Engineer: This site mixes greasy and polar side chains on a set of strands, next to loops rich in lysine. How does a small helical binder satisfy such different chemistries at once? The target is a bacterial thioesterase domain-containing protein.

Its sequence is: MSNDIMNYLDKDRFAAFVGIKLVEVKPGYAIARLEITDDHLNAVNIVQGGVIFTLADFAFAAASNSHGQVSLGINANISYFQPPQGKIITAIAKEVFINKKIASYNVEIFDEDEKIIARFTGMVYRKKDELPID

The starting minibinder, 92 residues long, is: SEAEEAEAKRIEEQLIEALRQLAAARSEVQQFKEQLDDKVLAGKADVLFKKYNALVMANRDDDKQELKETKELYPEFEALLAEYRPAIAAAQ

Structure prediction before any mutation:
């Protein structure tokens, strides 16, 4: 299961371009991490909100697809609380609810000091199709 | 048959789109409820949130029926948004 989802997630070219790494994936749960570089900063040298969204969305995709069914995002919302301290940000996605067709997830994003910097919520539609693995 | 599979796929695509629209409307009502301290409108929102939760949790095997119910609930959310928008503007 986890090796199959890792192979699927390796095809996300945009996450790779941003520098996002999958740390852990298991049923309904994922951890993704990003080392902040100058390319991630906005005009006032703060991490771009879009970078934080992309990290959260990657963790959400990992967690939602972790069950092996194709899962399509149907809603996502993010709240930004504060800029991160340090150079590492971590997103932890946790499943809130799942049935045959719908699942929802909370993703919390933390800096190196374990301060929460953002919260993301997302919902997927779960298709009958299995992930195209191998 | 191929015709049955094509229709089932079309219904599923319509359902996914209808669910996206409904989820967006629900999110907007939630945001307005958080912005405006209006007990009448909040009560209407809570009724619709309960209907939304019941729809999502029903986990129906009949996609046509679920699509019908999703499309029927969406206008109720839009009607409440139409009440919220002038109330938000008046409170500013």
């Amino acid at each position: 299961m986890s090796n199959d989802i890792m192979n699927y997630l390796d095809k996300d070219r945009f996450a790779a371009f941003v520098g996002i790494k999958l740390v852990e994936v298991k049923p309904g749960y994922a951890i993704a991490r990003l080392e902040i570089t100058d390319d991630h900063l906005n005009a006032v040298n703060i991490v771009q909100g879009g970078v934080i969204f992309t990290l959260a969305d990657f963790a959400f995709a990992a967690a939602s697809n972790s069950h092996g069914q194709v899962s399509l995002g149907i809603n996502a919302n993010i709240s930004y609380f504060q800029p991160p301290q340090g150079k590492i940000i971590t997103a932890i996605a946790k499943e809130v609810f799942i049935n045959k067709k719908i699942a929802s997830y909370n993703v919390e994003i933390f800096d190196e000091d374990e301060k929460i910097i953002a919260r993301f919520t997302g919902m997927v539609y779960r298709k009958k199709d299995e992930l195209p693995i191998d | 048959s191929e015709a049955e599979e094509a229709e089932a796929k079309r219904i599923e695509e319509q359902l996914i789109e209808a669910l996206r629209q409904l989820a967006a409307a629900r999110s907007e009502v939630q945001q307005f409820k958080e912005q405006l301290d209006d007990k009448v409108l909040a009560g209407k929102a809570d009724v619709l949130f309960k209907k939304y939760n019941a729809l999502v949790m029903a986990n129906r095997d009949d996609d046509k029926q679920e699509l019908k119910e999703t499309k029927e609930l969406y206008p109720e959310f839009e009607a409440l948004l139409a009440e919220y928008r002038p109330a938000i503007a008046a409170a500013q």

Analyst: We can compare replacements in the binder round by round, each against the best design so far. Every structure and binding outcome here comes from computational prediction, and none from measurement.

Engineer: Start with D61E. In the binder's loop, D61 forms a salt bridge with target K100. What does a longer acid do?

Analyst: It scores about level with the starting design, so D61 stays. The glutamate keeps the salt bridge and also rests against K100, but that extra contact seems to add little.

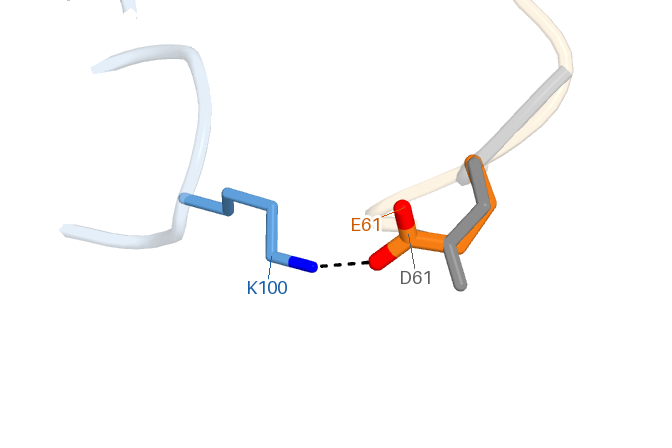
D61E is shown near target K100, with the old side chain in gray, the new one in orange and target residues in blue. Throughout, dashed lines are the polar contacts of just the one model drawn; some don't hold up in repeat predictions, and the text doesn't count them.

Engineer: And D61S, which puts a small neutral side chain in place of that partner for K100?

Analyst: Computed binding is again about unchanged, and D61 remains. Serine has no stable contact with the target, while binder Y52 settles against target M123. The salt bridge appears dispensable, unless that other contact makes up for it.

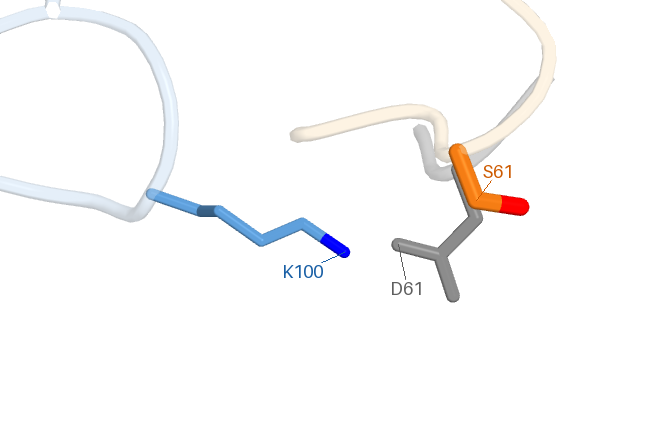
D61S is shown with target K100.

Engineer: On helix 2, binder Y52 only grazes target M123 in the starting design. What happens with Y52F?

Analyst: Predicted binding is stronger, and this becomes the best design so far. The phenylalanine ring lies against M123. Without the hydroxyl, which needs water or another polar partner, the ring probably fits more easily beside the nonpolar methionine.

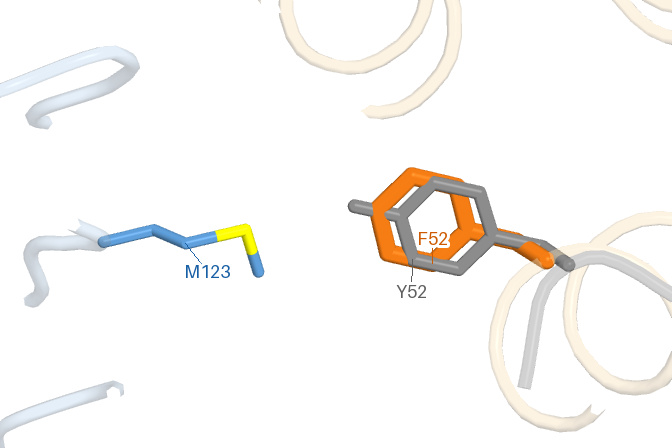
Y52F is shown beside target M123.

Engineer: On helix 1, binder S27 hydrogen-bonds to target N75 and N77. How does S27A fare?

Analyst: It is disfavored by the calculation, so S27 stays. Alanine merely brushes N75. It generally suits a helix, but it has no hydroxyl to offer the asparagine amides, which likely explains the loss.

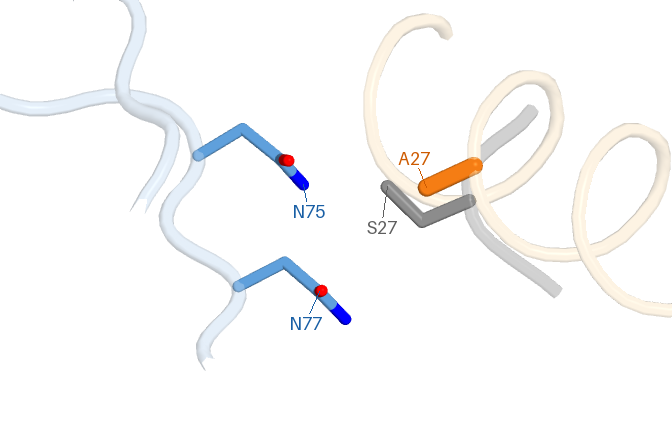
S27A is shown with target N75 and N77.

Engineer: One turn away, binder A23 sits against target N75 and hydrogen-bonds to it through its own backbone. What about A23R?

Analyst: Computed binding goes down, and A23 is retained. Arginine hydrogen-bonds to N75 and touches both N75 and M123, and binder D63 gains a salt bridge to target K128. However, binder S27 loses its bond to target N77. The long side chain may disturb the neighboring polar fit.

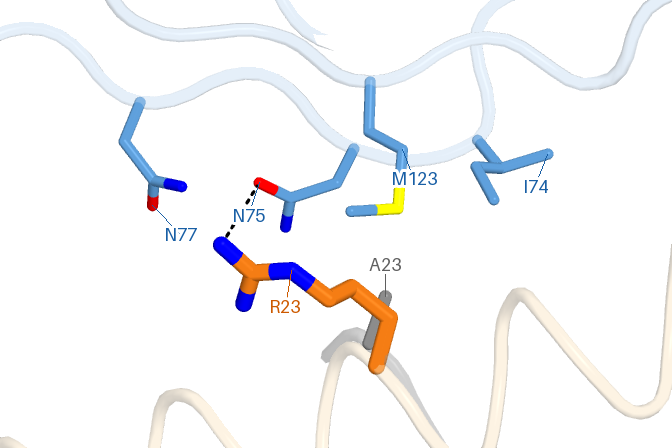
A23R is shown among target I74, N75, N77 and M123.

Engineer: The next round combines E12W and N59E. Binder E12 touches and hydrogen-bonds to target Y125. Binder N59, in the loop, contacts target N99 and K100 and hydrogen-bonds to the K100 backbone.

Analyst: The pair scores far below the best design so far, and neither is kept. The model cannot place the binder reliably, so there are no new contacts to interpret. A bulky ring at 12 or a longer side chain at 59 could be responsible, but their effects cannot be separated.

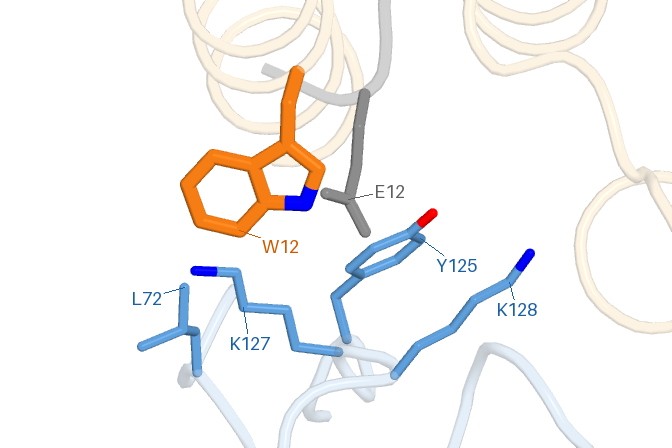
E12W is shown with target L72, Y125, K127 and K128.

Engineer: Back to binder F52, whose ring lies against target M123. What does F52S do?

Analyst: It is expected to reduce affinity, so F52 stays. Serine makes no lasting contact with the target. Taken with the tyrosine comparison, this suggests that the position needs both enough reach to meet M123 and a nonpolar tip.

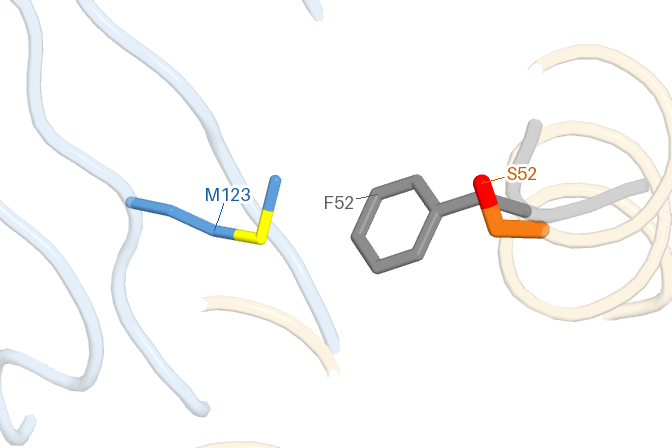
F52S is shown beside target M123.

Engineer: Now take A24G with N59D. Binder A24, on helix 1, just skims target N75, while N59 has its contacts with target N99 and K100.

Analyst: Computed binding goes up, and both replacements are carried forward. Glycine still only skims N75. Aspartate keeps the loop contacts and adds a hydrogen bond from its own backbone to K100. A negative charge of similar shape plausibly suits this lysine-rich loop, but neither replacement can take the credit alone.

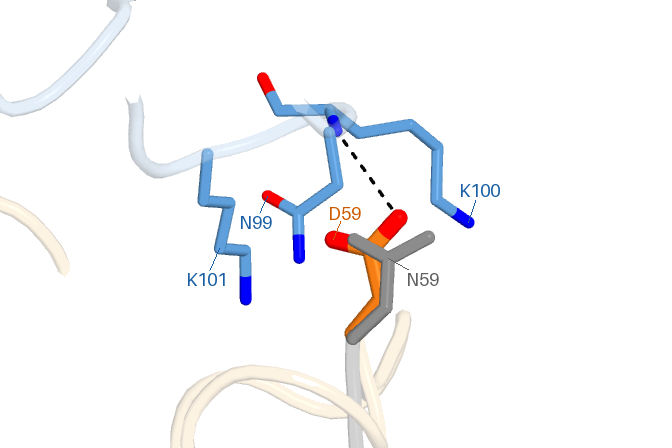
N59D is shown with target N99, K100 and K101.

Engineer: On helix 3, binder D63 now forms salt bridges with target K101 and K128. What if D63N removes the charge?

Analyst: The calculation shows no real preference, so D63 remains. Asparagine hydrogen-bonds to K101 in place of the salt bridges. Charge pairs at a protein surface often contribute little because water competes for them, and that may apply here.

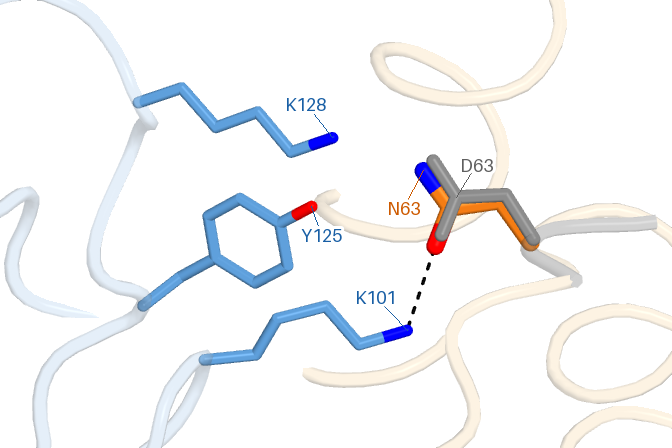
D63N is shown near target K101, Y125 and K128.

Engineer: Binder I16, on helix 1, rests against target Y125. How does I16W compare?

Analyst: Predicted binding is weaker, and I16 stays. Tryptophan reaches target L72 as well as Y125, binder L15 and E66 lean on target K101, and binder E12 bonds to the target's K128 backbone. But E12 loses its hydrogen bond to Y125, binder R20 loses its bond to the target's G73 backbone, and binder A23 leaves target N75. The large ring probably shifts helix 1 out of a better fit.

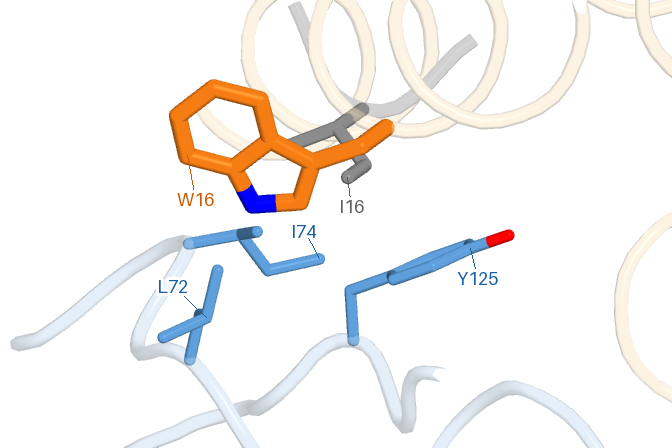
I16W is shown with target L72, I74 and Y125.

Engineer: On helix 2, binder M57 contacts target F97. What comes of M57E?

Analyst: It scores about the same, and M57 is kept. Glutamate makes only glancing contact with target F97 and N99, while binder L15 picks up target K101. Either the methionine contributes little or the new contact offsets its loss.

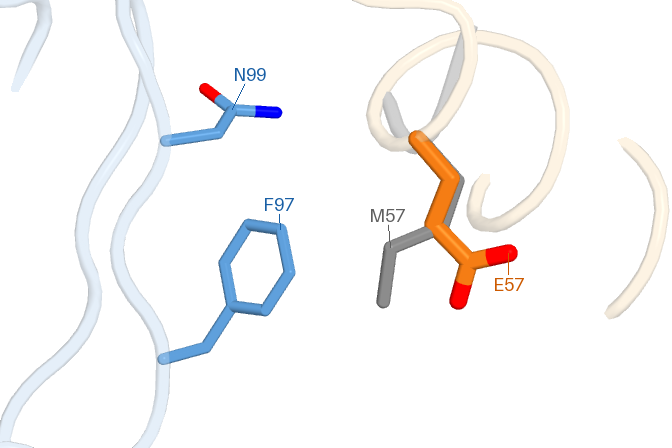
M57E is shown beside target F97 and N99.

Engineer: Binder L19 is another helix 1 residue lying against target Y125. What about L19A?

Analyst: Predicted binding hardly moves, so L19 stays. Alanine only brushes target I74 and Y125. Binder E12 moves its hydrogen bond from Y125 to the target's K128 backbone, and binder L15 meets target K101. Binder Q31 gains a bond to target N77 as binder S27 loses its bond to target N75. The helix seems able to resettle around the smaller side chain.

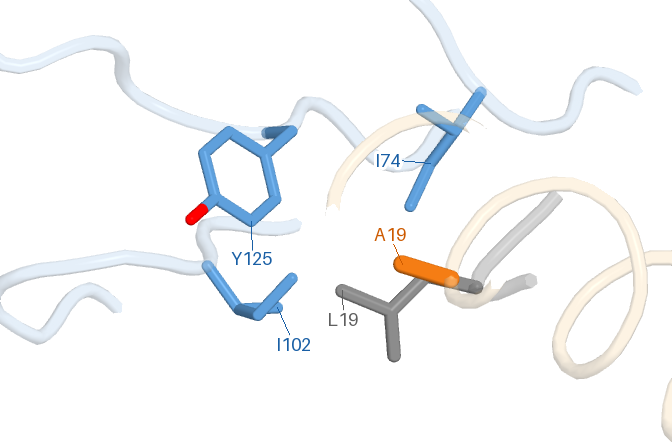
L19A is shown with target I74, I102 and Y125.

Engineer: Return to binder D63 and its salt bridges with target K101 and K128. How does D63P do?

Analyst: It scores below the best design so far and is dropped. Proline scarcely reaches K101. Binder R60 loses its backbone hydrogen bond to K101, binder D61 its salt bridge to target K100, and binder V56 its contact with target F97. Since neutral asparagine is tolerated, the likely cause is that proline's constrained backbone distorts helix 3 and the adjoining loop.

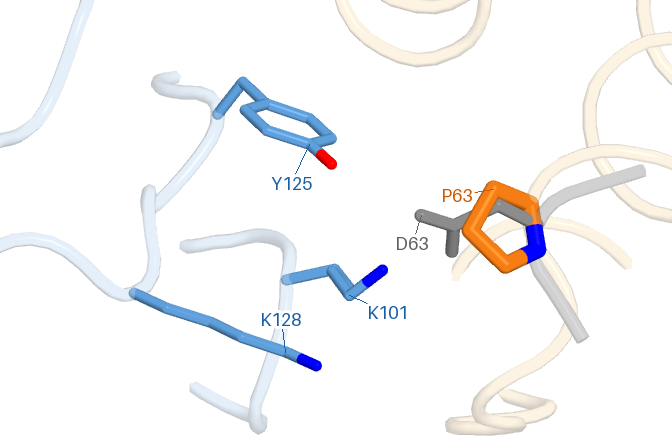
D63P is shown near target K101, Y125 and K128.

Engineer: Another round pairs A23L with D59N. Binder A23 touches target N75, and binder D59 contacts target N99 and K100, with hydrogen bonds to the latter.

Analyst: Together they are expected to reduce affinity, so neither is adopted. Leucine spreads over target I74, N75 and M123. Asparagine keeps N99 and the bond to the K100 backbone but gives up the other K100 contacts, and binder E12 loses its bond to target Y125. Crowding at 23, the lost charge at 59, or both could be at fault.

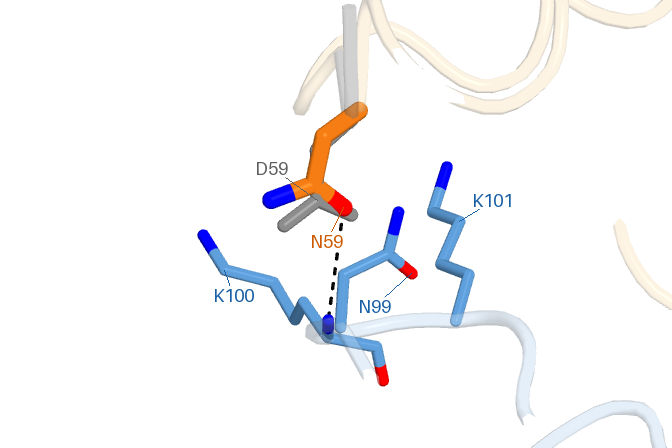
D59N is shown with target N99, K100 and K101.

Engineer: On helix 3, binder E66 makes a salt bridge with target K101. What does E66F give?

Analyst: It is favored by the calculation and becomes the best design so far. The ring lies against K101, while the salt bridge and binder R60's backbone bond to that lysine disappear. Lysine has a long hydrocarbon stem beneath its charge, and covering that stem may be worth more than pairing with its tip.

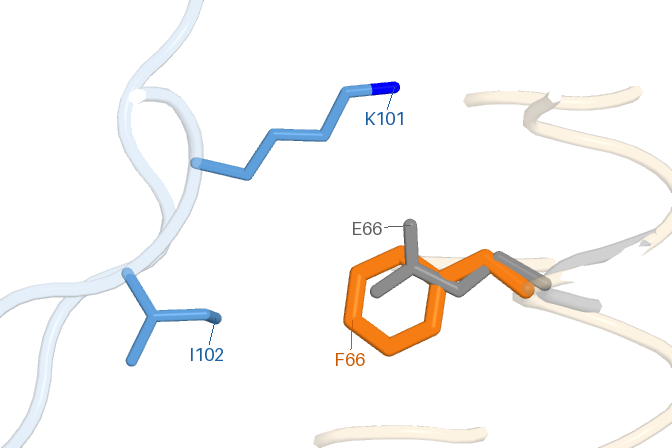
E66F is shown beside target K101 and I102.

Engineer: In that design, binder D63 still has a salt bridge to target K101. What happens with D63L?

Analyst: Computed binding holds about steady, and D63 stays. Leucine rests against K101, binder F66 reaches target I102, and the backbone of binder M57 bonds to target N99. Meanwhile, binder V56 and D59 lose their close contacts with target F97 and N99, respectively. The gains and losses may cancel.

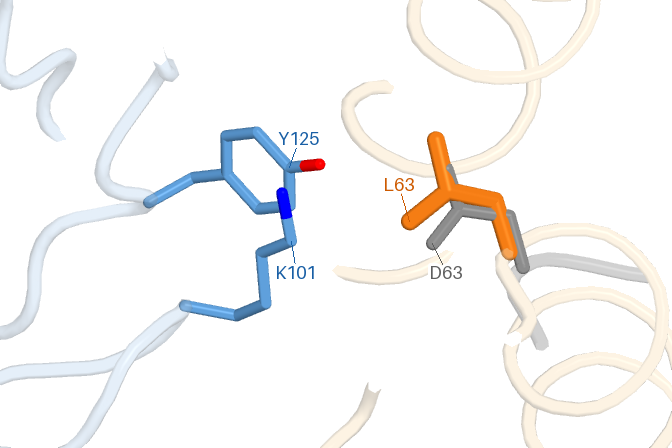
D63L is shown with target K101 and Y125.

Engineer: Consider Q31F with F66Y. Binder Q31, on helix 1, lightly touches target N77, and binder F66 lies against target K101.

Analyst: The pair scores about level and is not carried forward. F31 finds no stable partner, while Y66 stays against K101. Binder V56 loses target F97, and binder D59 loses both its contact with target N99 and its bond to the target's K100 backbone. The contacts do not explain why these losses cost so little.

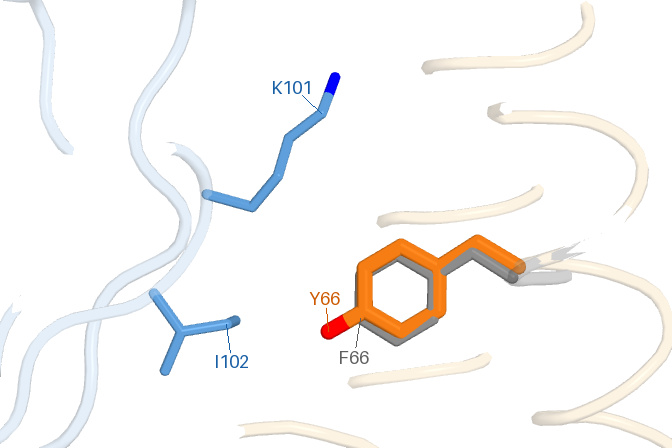
F66Y, from the paired replacement, is shown near target K101 and I102.

Engineer: And F66Y alone, adding only a hydroxyl to the ring that meets target K101?

Analyst: Predicted binding is essentially unchanged, so F66 remains. Tyrosine keeps the K101 contact, the same V56 and D59 contacts disappear, and the backbone of binder A58 gains a bond to target N99. Either ring seems to serve, and the comparison suggests that Q31F has little effect.

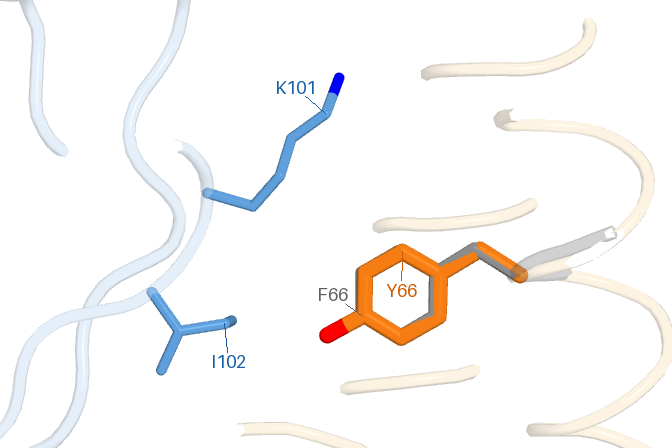
F66Y is shown with target K101 and I102.

Engineer: Which design comes out best overall?

Analyst: The one carrying A24G, Y52F, N59D and E66F. It scores far above the start, and its interface is predicted with confidence.

Its sequence is: SEAEEAEAKRIEEQLIEALRQLAGARSEVQQFKEQLDDKVLAGKADVLFKKFNALVMADRDDDKQFLKETKELYPEFEALLAEYRPAIAAAQ

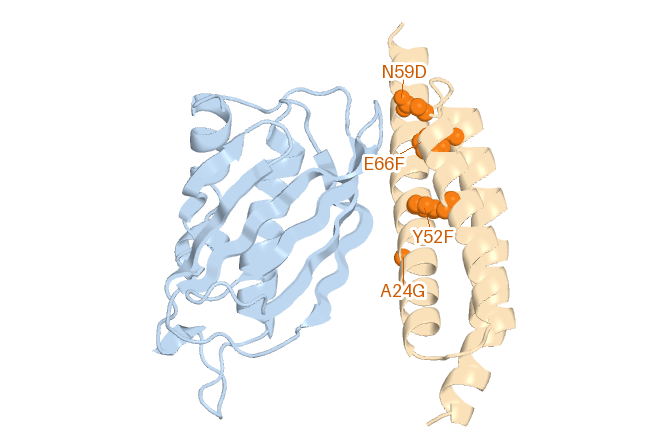
The whole final complex is shown with the target in pale blue, the binder in pale orange and the side chains that differ from the start as orange spheres.

Engineer: So what does this target want from a binder?

Analyst: The predictions favor a helix 1 that fits closely along the strands. Binder E12, L15, I16 and L19 gather around target Y125, and binder R20 meets target I74 and the G73 backbone. Alanine is preferred at binder position 23, and serine at 27 supplies a hydroxyl for target N75 and N77.

On helix 2, they favor a nonpolar ring at 52 for target M123, with binder V56 covering target F97 and I102. At the lysine-rich loop, they favor an aromatic ring at binder position 66 against target K101. Aspartate at 59 beside target K100 is also favored, though that evidence is shared with glycine at 24.

Binder positions 19, 31, 57 and 61 tolerate the replacements tried, and 63 does not need its charge. The predictions argue against tryptophan at 16, arginine at 23, alanine at 27, serine at 52 and proline at 63, as well as A23L with D59N and especially E12W with N59E. Bulkier side chains on helix 1 can touch more of the target and still weaken predicted binding, probably because they displace contacts that already fit.